# Design review of a minibinder against CheW

A glutamate set in a strand among hydrophobic residues is the most distinctive feature of this site on the chemotaxis protein CheW, from the Bacteroidota/Chlorobiota group. The binder is a helical protein of 78 residues.

Target sequence: MTQVLCLTFEVGENRYAIDANEIIEVVPLVNFTTFPKAPSYFAGRFNYRGEIVPVLDLKDLMMSFQTKMYLSTRIIVVKYETDGEIHQLGLLGEKVMDIIRIRDDELQDPGLITEETRYLGRLINLKSGVVQLITVKELIPPFVRESLFRDVKED

Starting binder: SDVMIRLKIKLIRYKNGGLTKEEFIEYMVEALSDYYGGNIDDDDVDFDGLIKEMKALDDLDERAVVKLVNKYVKKELQ

The two are predicted to dock like this:
Amino acid sequence: MTQVLCLTFEVGENRYAIDANEIIEVVPLVNFTTFPKAPSYFAGRFNYRGEIVPVLDLKDLMMSFQTKMYLSTRIIVVKYETDGEIHQLGLLGEKVMDIIRIRDDELQDPGLITEETRYLGRLINLKSGVVQLITVKELIPPFVRESLFRDVKED
Amino acid sequence: SDVMIRLKIKLIRYKNGGLTKEEFIEYMVEALSDYYGGNIDDDDVDFDGLIKEMKALDDLDERAVVKLVNKYVKKELQ
């Protein structure tokens, strides 16, 4: 029976989870510098241990409302692989809750998945409520990902 | 607590081969120091004892790390 450790957190009224193997570090909220001309769901960038890391506002991406900047708001720094390179991506989480152990047989299919919500995965019904898994690789909009993965020009 | 979540994430990376034991211990000291900020002094935390016992374990797991952190960061009440 396969078990996966997941970090749970909130986005708006909903609870989500990310496979802890995708997570590099959970860090306190810091000030961002803004991206010129970037979509609103790119909250900004910050200096993460000497490297500039972009931050994705999950609430803005999912619901078109900015994440509230509470003392409990965290940046979840995750691995993001594209073009054979591993990059660092920050995700805003309004309330990082806990690390839970999920067995594969506890997961339920989400039903219909749209192109706009491809990052939404299977669910688990806990006593505390429903939690839905997020696929980090799918968080960046498909147009950008398709362009990067479909570029067959070698140079 | 928040610092324990941060430690658990790094411990997972250690267990998966993404950190050495020494790198985890360095992170743990950093995270604990940051969590207690300027509100903690050397008498409140026995880092030397904590580091020594962590190094003595053959392998680190969540139960052992939580137990040792609670042992050495908890101080007697006044």

That glutamate, the target's Glu25, initially meets the binder's Lys10 and Tyr27. Along binder helix 1, Ile5, Ile9 and Ile12 cover a nonpolar patch formed by target Leu5, Ile23, Val96 and Ile99. Binder Asp2 and Glu30 form salt bridges with target Arg74 and Arg49, respectively.

Every structure, gain and loss described here is a computational estimate rather than a measurement. Each mutant carries swaps in the binder and is compared with its parent, the best design up to that point.

1. K10T with Y27G is predicted to destabilize the complex severely. In the parent, both binder residues lie against target Glu25, and Tyr27, on helix 2, also hydrogen-bonds to it. The mutant has no reliable placement, perhaps because threonine and glycine are too short to reach the glutamate; glycine may also weaken the helix. The parent stays.

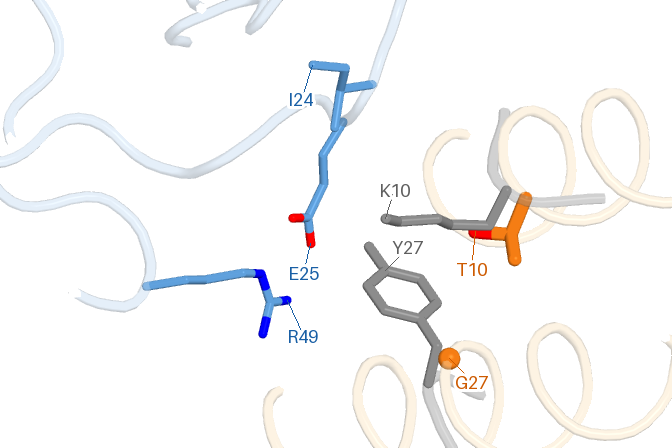
Binder swaps K10T and Y27G near target Ile24, Glu25 and Arg49, with old side chains in gray, new ones in orange and target residues in blue. In every panel, a dashed line is a polar contact in that particular model; a bond that most other predictions lack is treated as absent in the text.

2. Checked in silico, D2M with I5D looks like a major downgrade and is dropped. No dependable bound structure emerges. Methionine cannot replace the salt bridge from binder Asp2 to target Arg74, and aspartate puts a charge where binder Ile5 rests on target Val96. Either swap could account for the loss.

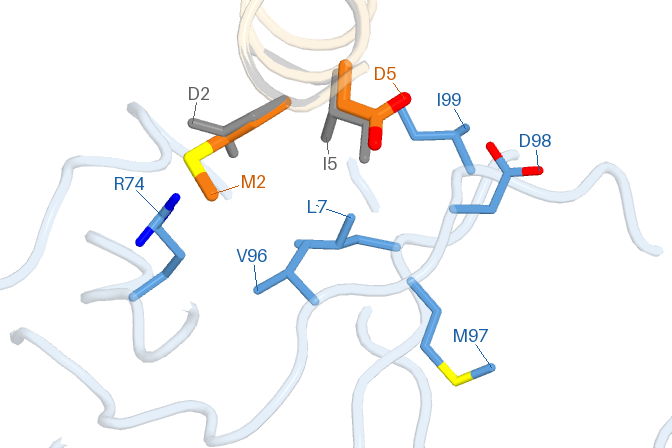
D2M and I5D laid onto the parent's pose, with target Leu7, Arg74, Val96 and Ile99.

3. The I9T and N16Q swaps badly hurt predicted binding, so the parent stands. Binder Ile9 normally nestles against target Ile23 and Ile99, while binder Asn16 hydrogen-bonds to target Asn21. The mutant's position is uncertain, but the smaller, polar threonine probably covers those isoleucines poorly, and glutamine's extra length may misplace the amide.

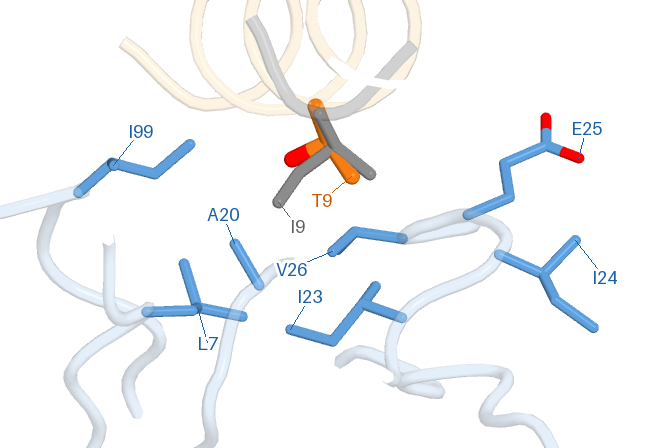
I9T among target Leu7, Ile23, Val26 and Ile99.

4. Against the parent, the mutant with I5V, G18E and A64K ranks higher for predicted binding. Binder Glu18, in a loop where glycine made no lasting contact, forms a salt bridge with target Lys79. This plausibly drives the gain, although the positive binder Arg13 now sits near that lysine too. Binder Val5 only grazes target Leu7 and the stretch from Val96 to Ile99, and position 64 on helix 4 has no steady contact before or after. All three swaps carry forward.

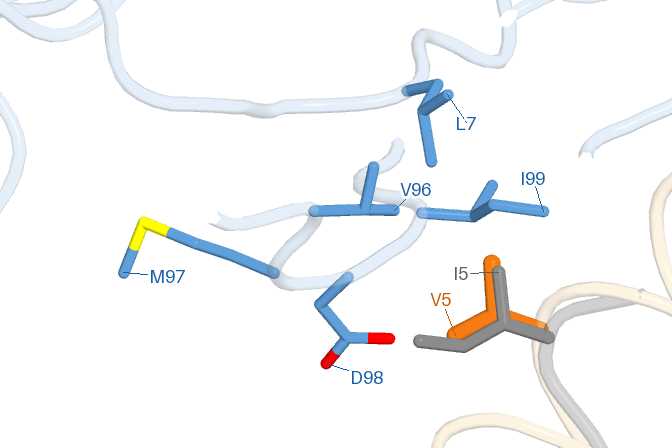
I5V beside target Leu7, Val96, Met97, Asp98 and Ile99.

5. The sequence containing I9S, K10I and M54L is expected to bind far more loosely and is set aside. It cannot be placed with confidence. Serine offers little nonpolar surface to target Ile23 and Ile99, and isoleucine cannot keep the salt bridge that binder Lys10 makes with target Glu25 in this parent. Binder Met54, on helix 3, has no regular target contact, so any effect there is probably indirect.

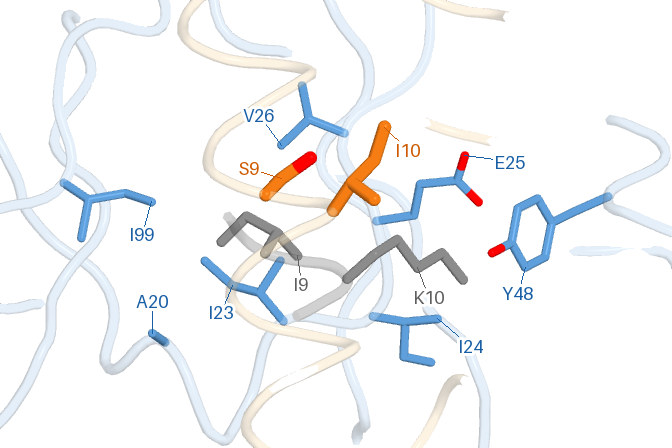
I9S and K10I with target Ile23, Glu25, Tyr48 and Ile99.

6. R6Y with K10R destabilizes the modelled complex, and neither is kept. Binder Tyr6 still touches target Val26 and gains packing and a hydrogen bond with Arg74, but loses the arginine's bond to the Val26 backbone and its contact with Pro28. Binder Arg10 trades the Glu25 salt bridge for a bond to the target's Ile24 backbone and approaches the like-charged Arg49. Binder Tyr27 also loses its bond to Glu25, so poorer pairing of that glutamate may outweigh the new contacts.

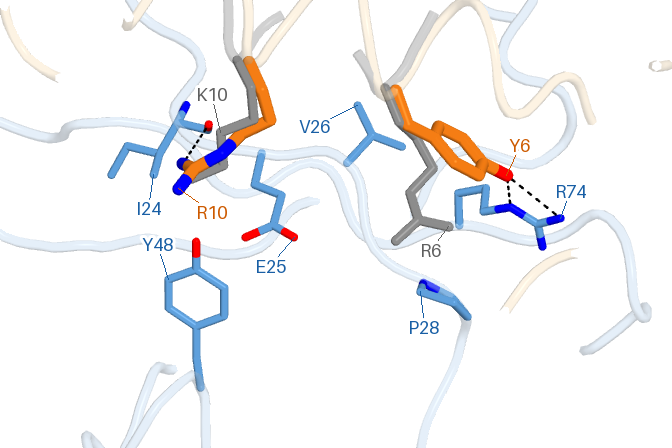
R6Y and K10R with target Ile24, Glu25, Val26, Pro28 and Arg74.

7. In silico, R13E, E18D and E30K together look like a steep downgrade, leaving the parent in place. No trustworthy complex results. Reversing the charge of binder Glu30 probably turns its attraction to target Arg49 into repulsion. Binder Asp18 may fall short of target Lys79, and Glu13 may not reproduce the arginine's fit against target Ile24.

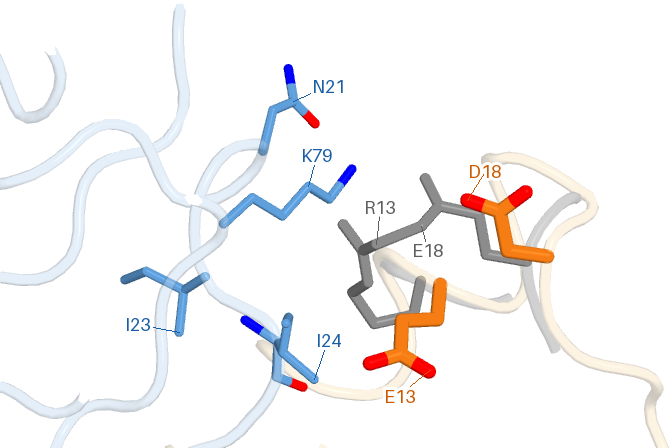
R13E and E18D overlaid on the parent's pose, near target Asn21, Ile23, Ile24 and Lys79.

8. The K8H and K10Y swaps help predicted binding, and this mutant becomes the parent. Binder His8 rests on target Ile99 as lysine did. Binder Tyr10 lies against target Glu25 and hydrogen-bonds to it, suggesting that this glutamate does not need a positive partner. Binder Arg13 gains a bond to the target's Ile24 backbone and is no longer close to Lys79, while binder Tyr27 gives up its Glu25 bond and leans on target Arg49. There are possible costs: binder Arg6 leaves target Pro28, and binder Glu30 nears Glu25.

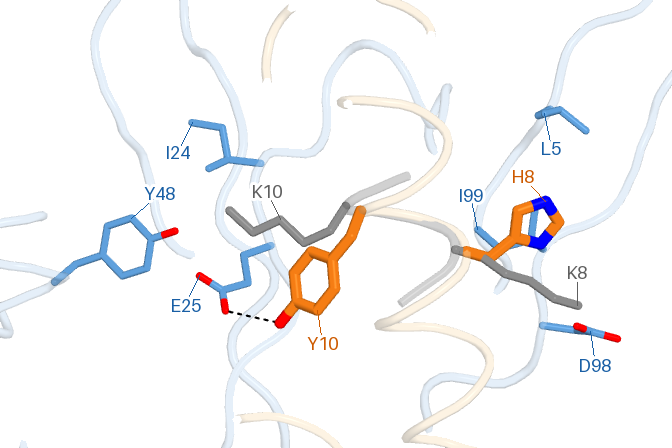
K8H and K10Y with target Ile24, Glu25, Tyr48 and Ile99.

9. Compared with the new parent, the V5S and R6I mutant ranks far lower for computed binding and is discarded. In the parent, binder Val5 contacts target Asp98, and binder Arg6 lies along target Val26 and bonds to its backbone. The mutant's geometry is unresolved, but an isoleucine side chain cannot donate that bond, and serine strips nonpolar surface from the helix face.

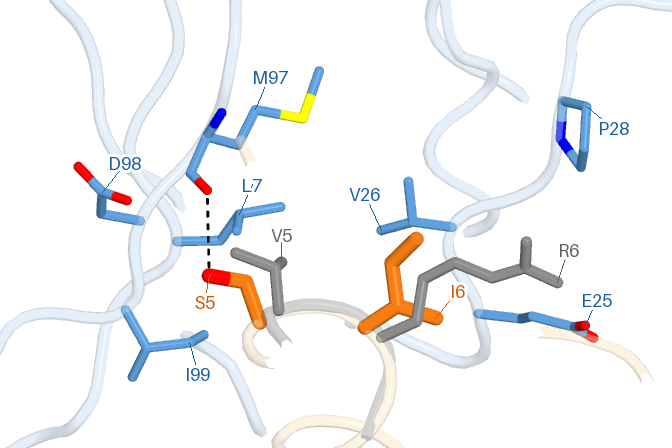
V5S and R6I near target Leu7, Val26, Pro28 and Asp98.

10. With R13L and Y27N, the binder is predicted to hold the target much more loosely, and the parent is retained. No clear binding mode appears. Leucine cannot make the hydrogen bond that binder Arg13 offers the target's Ile24 backbone, and asparagine lacks the broad ring that binder Tyr27 sets against target Arg49. The two likely costs cannot be separated.

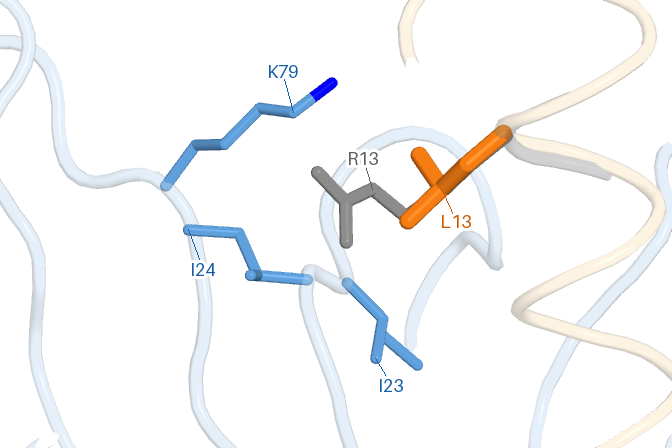
R13L placed on the parent's pose, beside target Ile23, Ile24 and Lys79.

11. I12L with I25K stabilizes the predicted complex, and both carry forward. Binder Leu12 meets target Leu5 just as isoleucine did, and position 25 on helix 2 has no persistent target contact either way, so the local contacts do not explain the gain. Elsewhere, binder loop residues Asp59 and Asp61 acquire salt bridges with target Arg101. These may offset binder Arg6 losing its bond to target Val26 and binder Glu62 approaching target Asp98.

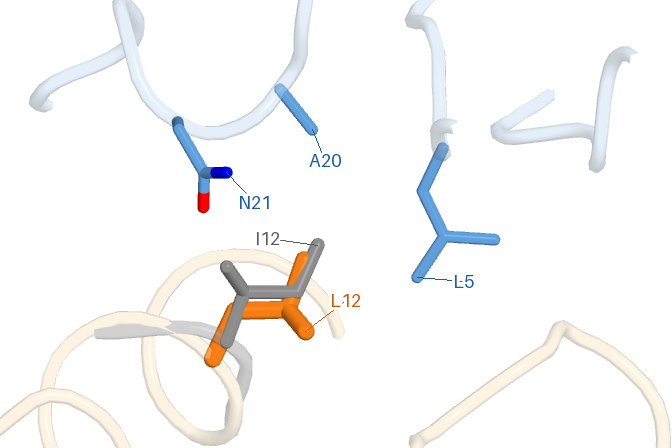
I12L with target Leu5, Ala20 and Asn21.

12. Checked computationally, R13K with D59G looks like a large downgrade and is not adopted. Binder Lys13 bonds to the backbone of target Ile23 instead of Ile24 and sits near the like-charged Lys79, while binder Gly59 forfeits the bridge to target Arg101. Binder Ile9 and Asn16 lose their contacts with target Ile23 and Asn21, although binder Arg6 recovers its hold on target Val26 and Pro28. Positive charge alone seems not to preserve the arginine's contacts, but the lost bridge may share the blame.

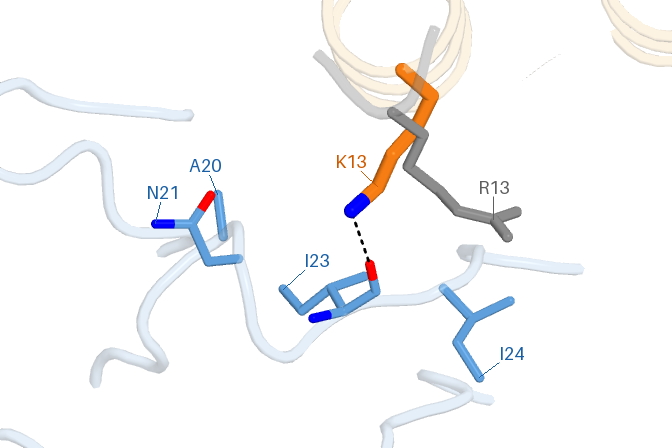
R13K with target Ala20, Asn21, Ile23 and Ile24.

13. The R6E, R13T and N16L swaps sharply reduce expected binding, and the parent remains. The mutant finds no convincing position. Binder Arg6 only brushes target Val26 in the parent, so the likelier costs are the hydrogen bonds from binder Arg13 and Asn16 to target Ile24 and Asn21. Threonine is much shorter than arginine, and leucine has no polar group.

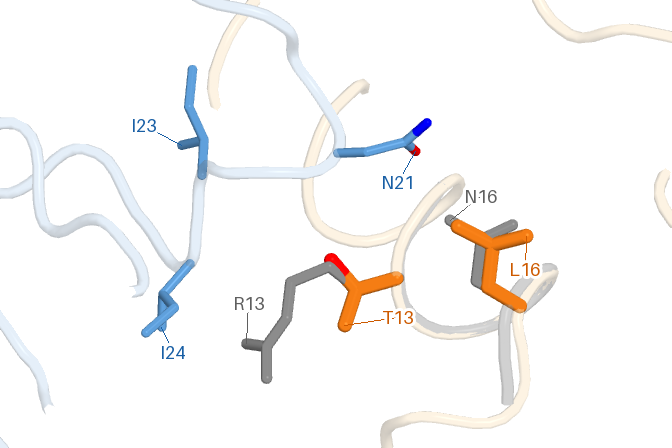
R13T and N16L superimposed on the parent's pose, with target Asn21, Ile23 and Ile24.

14. Benchmarked against the parent, the R13I and E18M mutant ranks far lower for predicted binding and goes no further. Its placement is unreliable. Both swaps exchange a charged side chain for a nonpolar one, presumably sacrificing the bond to the target's Ile24 backbone and the salt bridge with its Lys79.

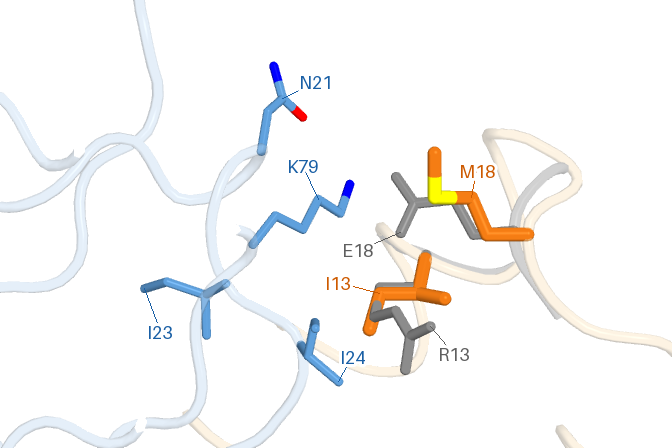
R13I and E18M laid over the parent's pose, with target Ile23, Ile24 and Lys79.

15. The sequence containing L60Y and E62D is modelled to bind more loosely, so the parent holds. Binder Leu60 skims target Leu5, whereas Tyr60 makes a backbone hydrogen bond with target Arg101, and binder Asp61 loses its bridge to that arginine. Binder Asp62 stays near the like-charged target Asp98. Helix 1 also changes partners: Ile9 cedes target Ile99 to Val5, and Leu12 moves from target Leu5 to Ala20 and Asn21. The new contacts apparently do not repay the lost ones.

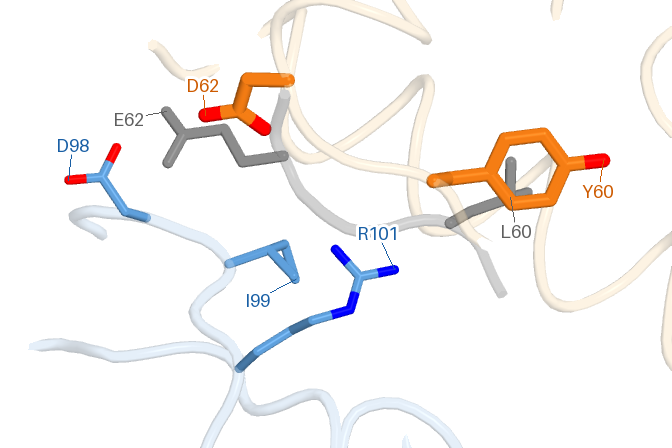
L60Y and E62D near target Asp98, Ile99 and Arg101.

16. N16F with E30R greatly destabilizes the computed complex, and both are dropped. There is no credible bound structure to inspect. Phenylalanine cannot keep the hydrogen bond from binder Asn16 to target Asn21. Binder Arg30 would remove the like-charge pairing with target Glu25, but probably creates another with target Arg49 in place of a salt bridge.

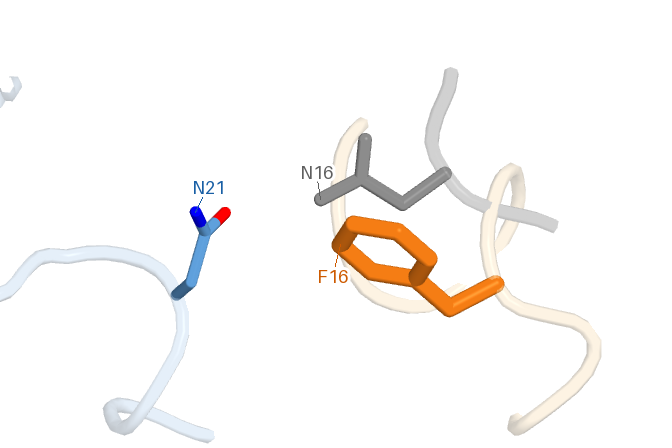
N16F beside target Asn21.

The best design is mutant 11, which carries I5V, K8H, K10Y, I12L, G18E, I25K and A64K. It ranks far above the starting binder for predicted binding, and its interface is modelled with confidence.

Final binder: SDVMVRLHIYLLRYKNGELTKEEFKEYMVEALSDYYGGNIDDDDVDFDGLIKEMKALDDLDERKVVKLVNKYVKKELQ

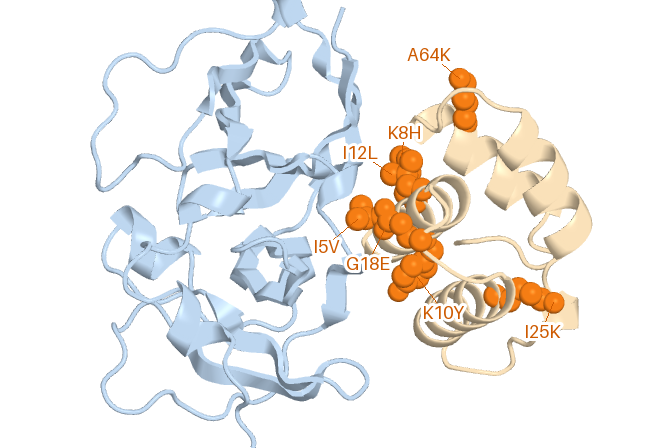
The whole final complex, with the target in pale blue, the binder in pale orange and side chains that differ from the start as orange spheres.

No swap is tested alone, so the preferences at individual positions are inferences. The predictions favor an interface carried by binder helix 1, with nonpolar side chains on the target's hydrophobic patch: Val5 against target Leu7 and Val96, Ile9 against target Ile23 and Ile99, and Leu12 against target Leu5. Binder His8 adds cover over Ile99.

Beside that patch, they favor hydrogen-bonding side chains of the right reach: Tyr10 for target Glu25, Arg13 for the target's Ile24 backbone and Asn16 for target Asn21. Every mutant that replaces Arg13 or Asn16 fares far worse, even with lysine or glutamine as the close substitute. Around the rim, the target's basic residues are best met by binder acids: Arg74 by Asp2, Lys79 by Glu18, Arg49 by Glu30, and Arg101 by Asp59 and Asp61.

The predictions argue against small polar residues at binder positions 5 and 9, a small side chain in place of Tyr27, and positive charge at position 30. Replacing binder Arg6 also calls for caution, since every mutant that does so loses, even though its contacts have faded in the final design. Some like-charge neighbours at the rim appear tolerable, whereas new hydrogen bonds gained while helix 1 loses its hydrophobic contacts appear to be a poor trade.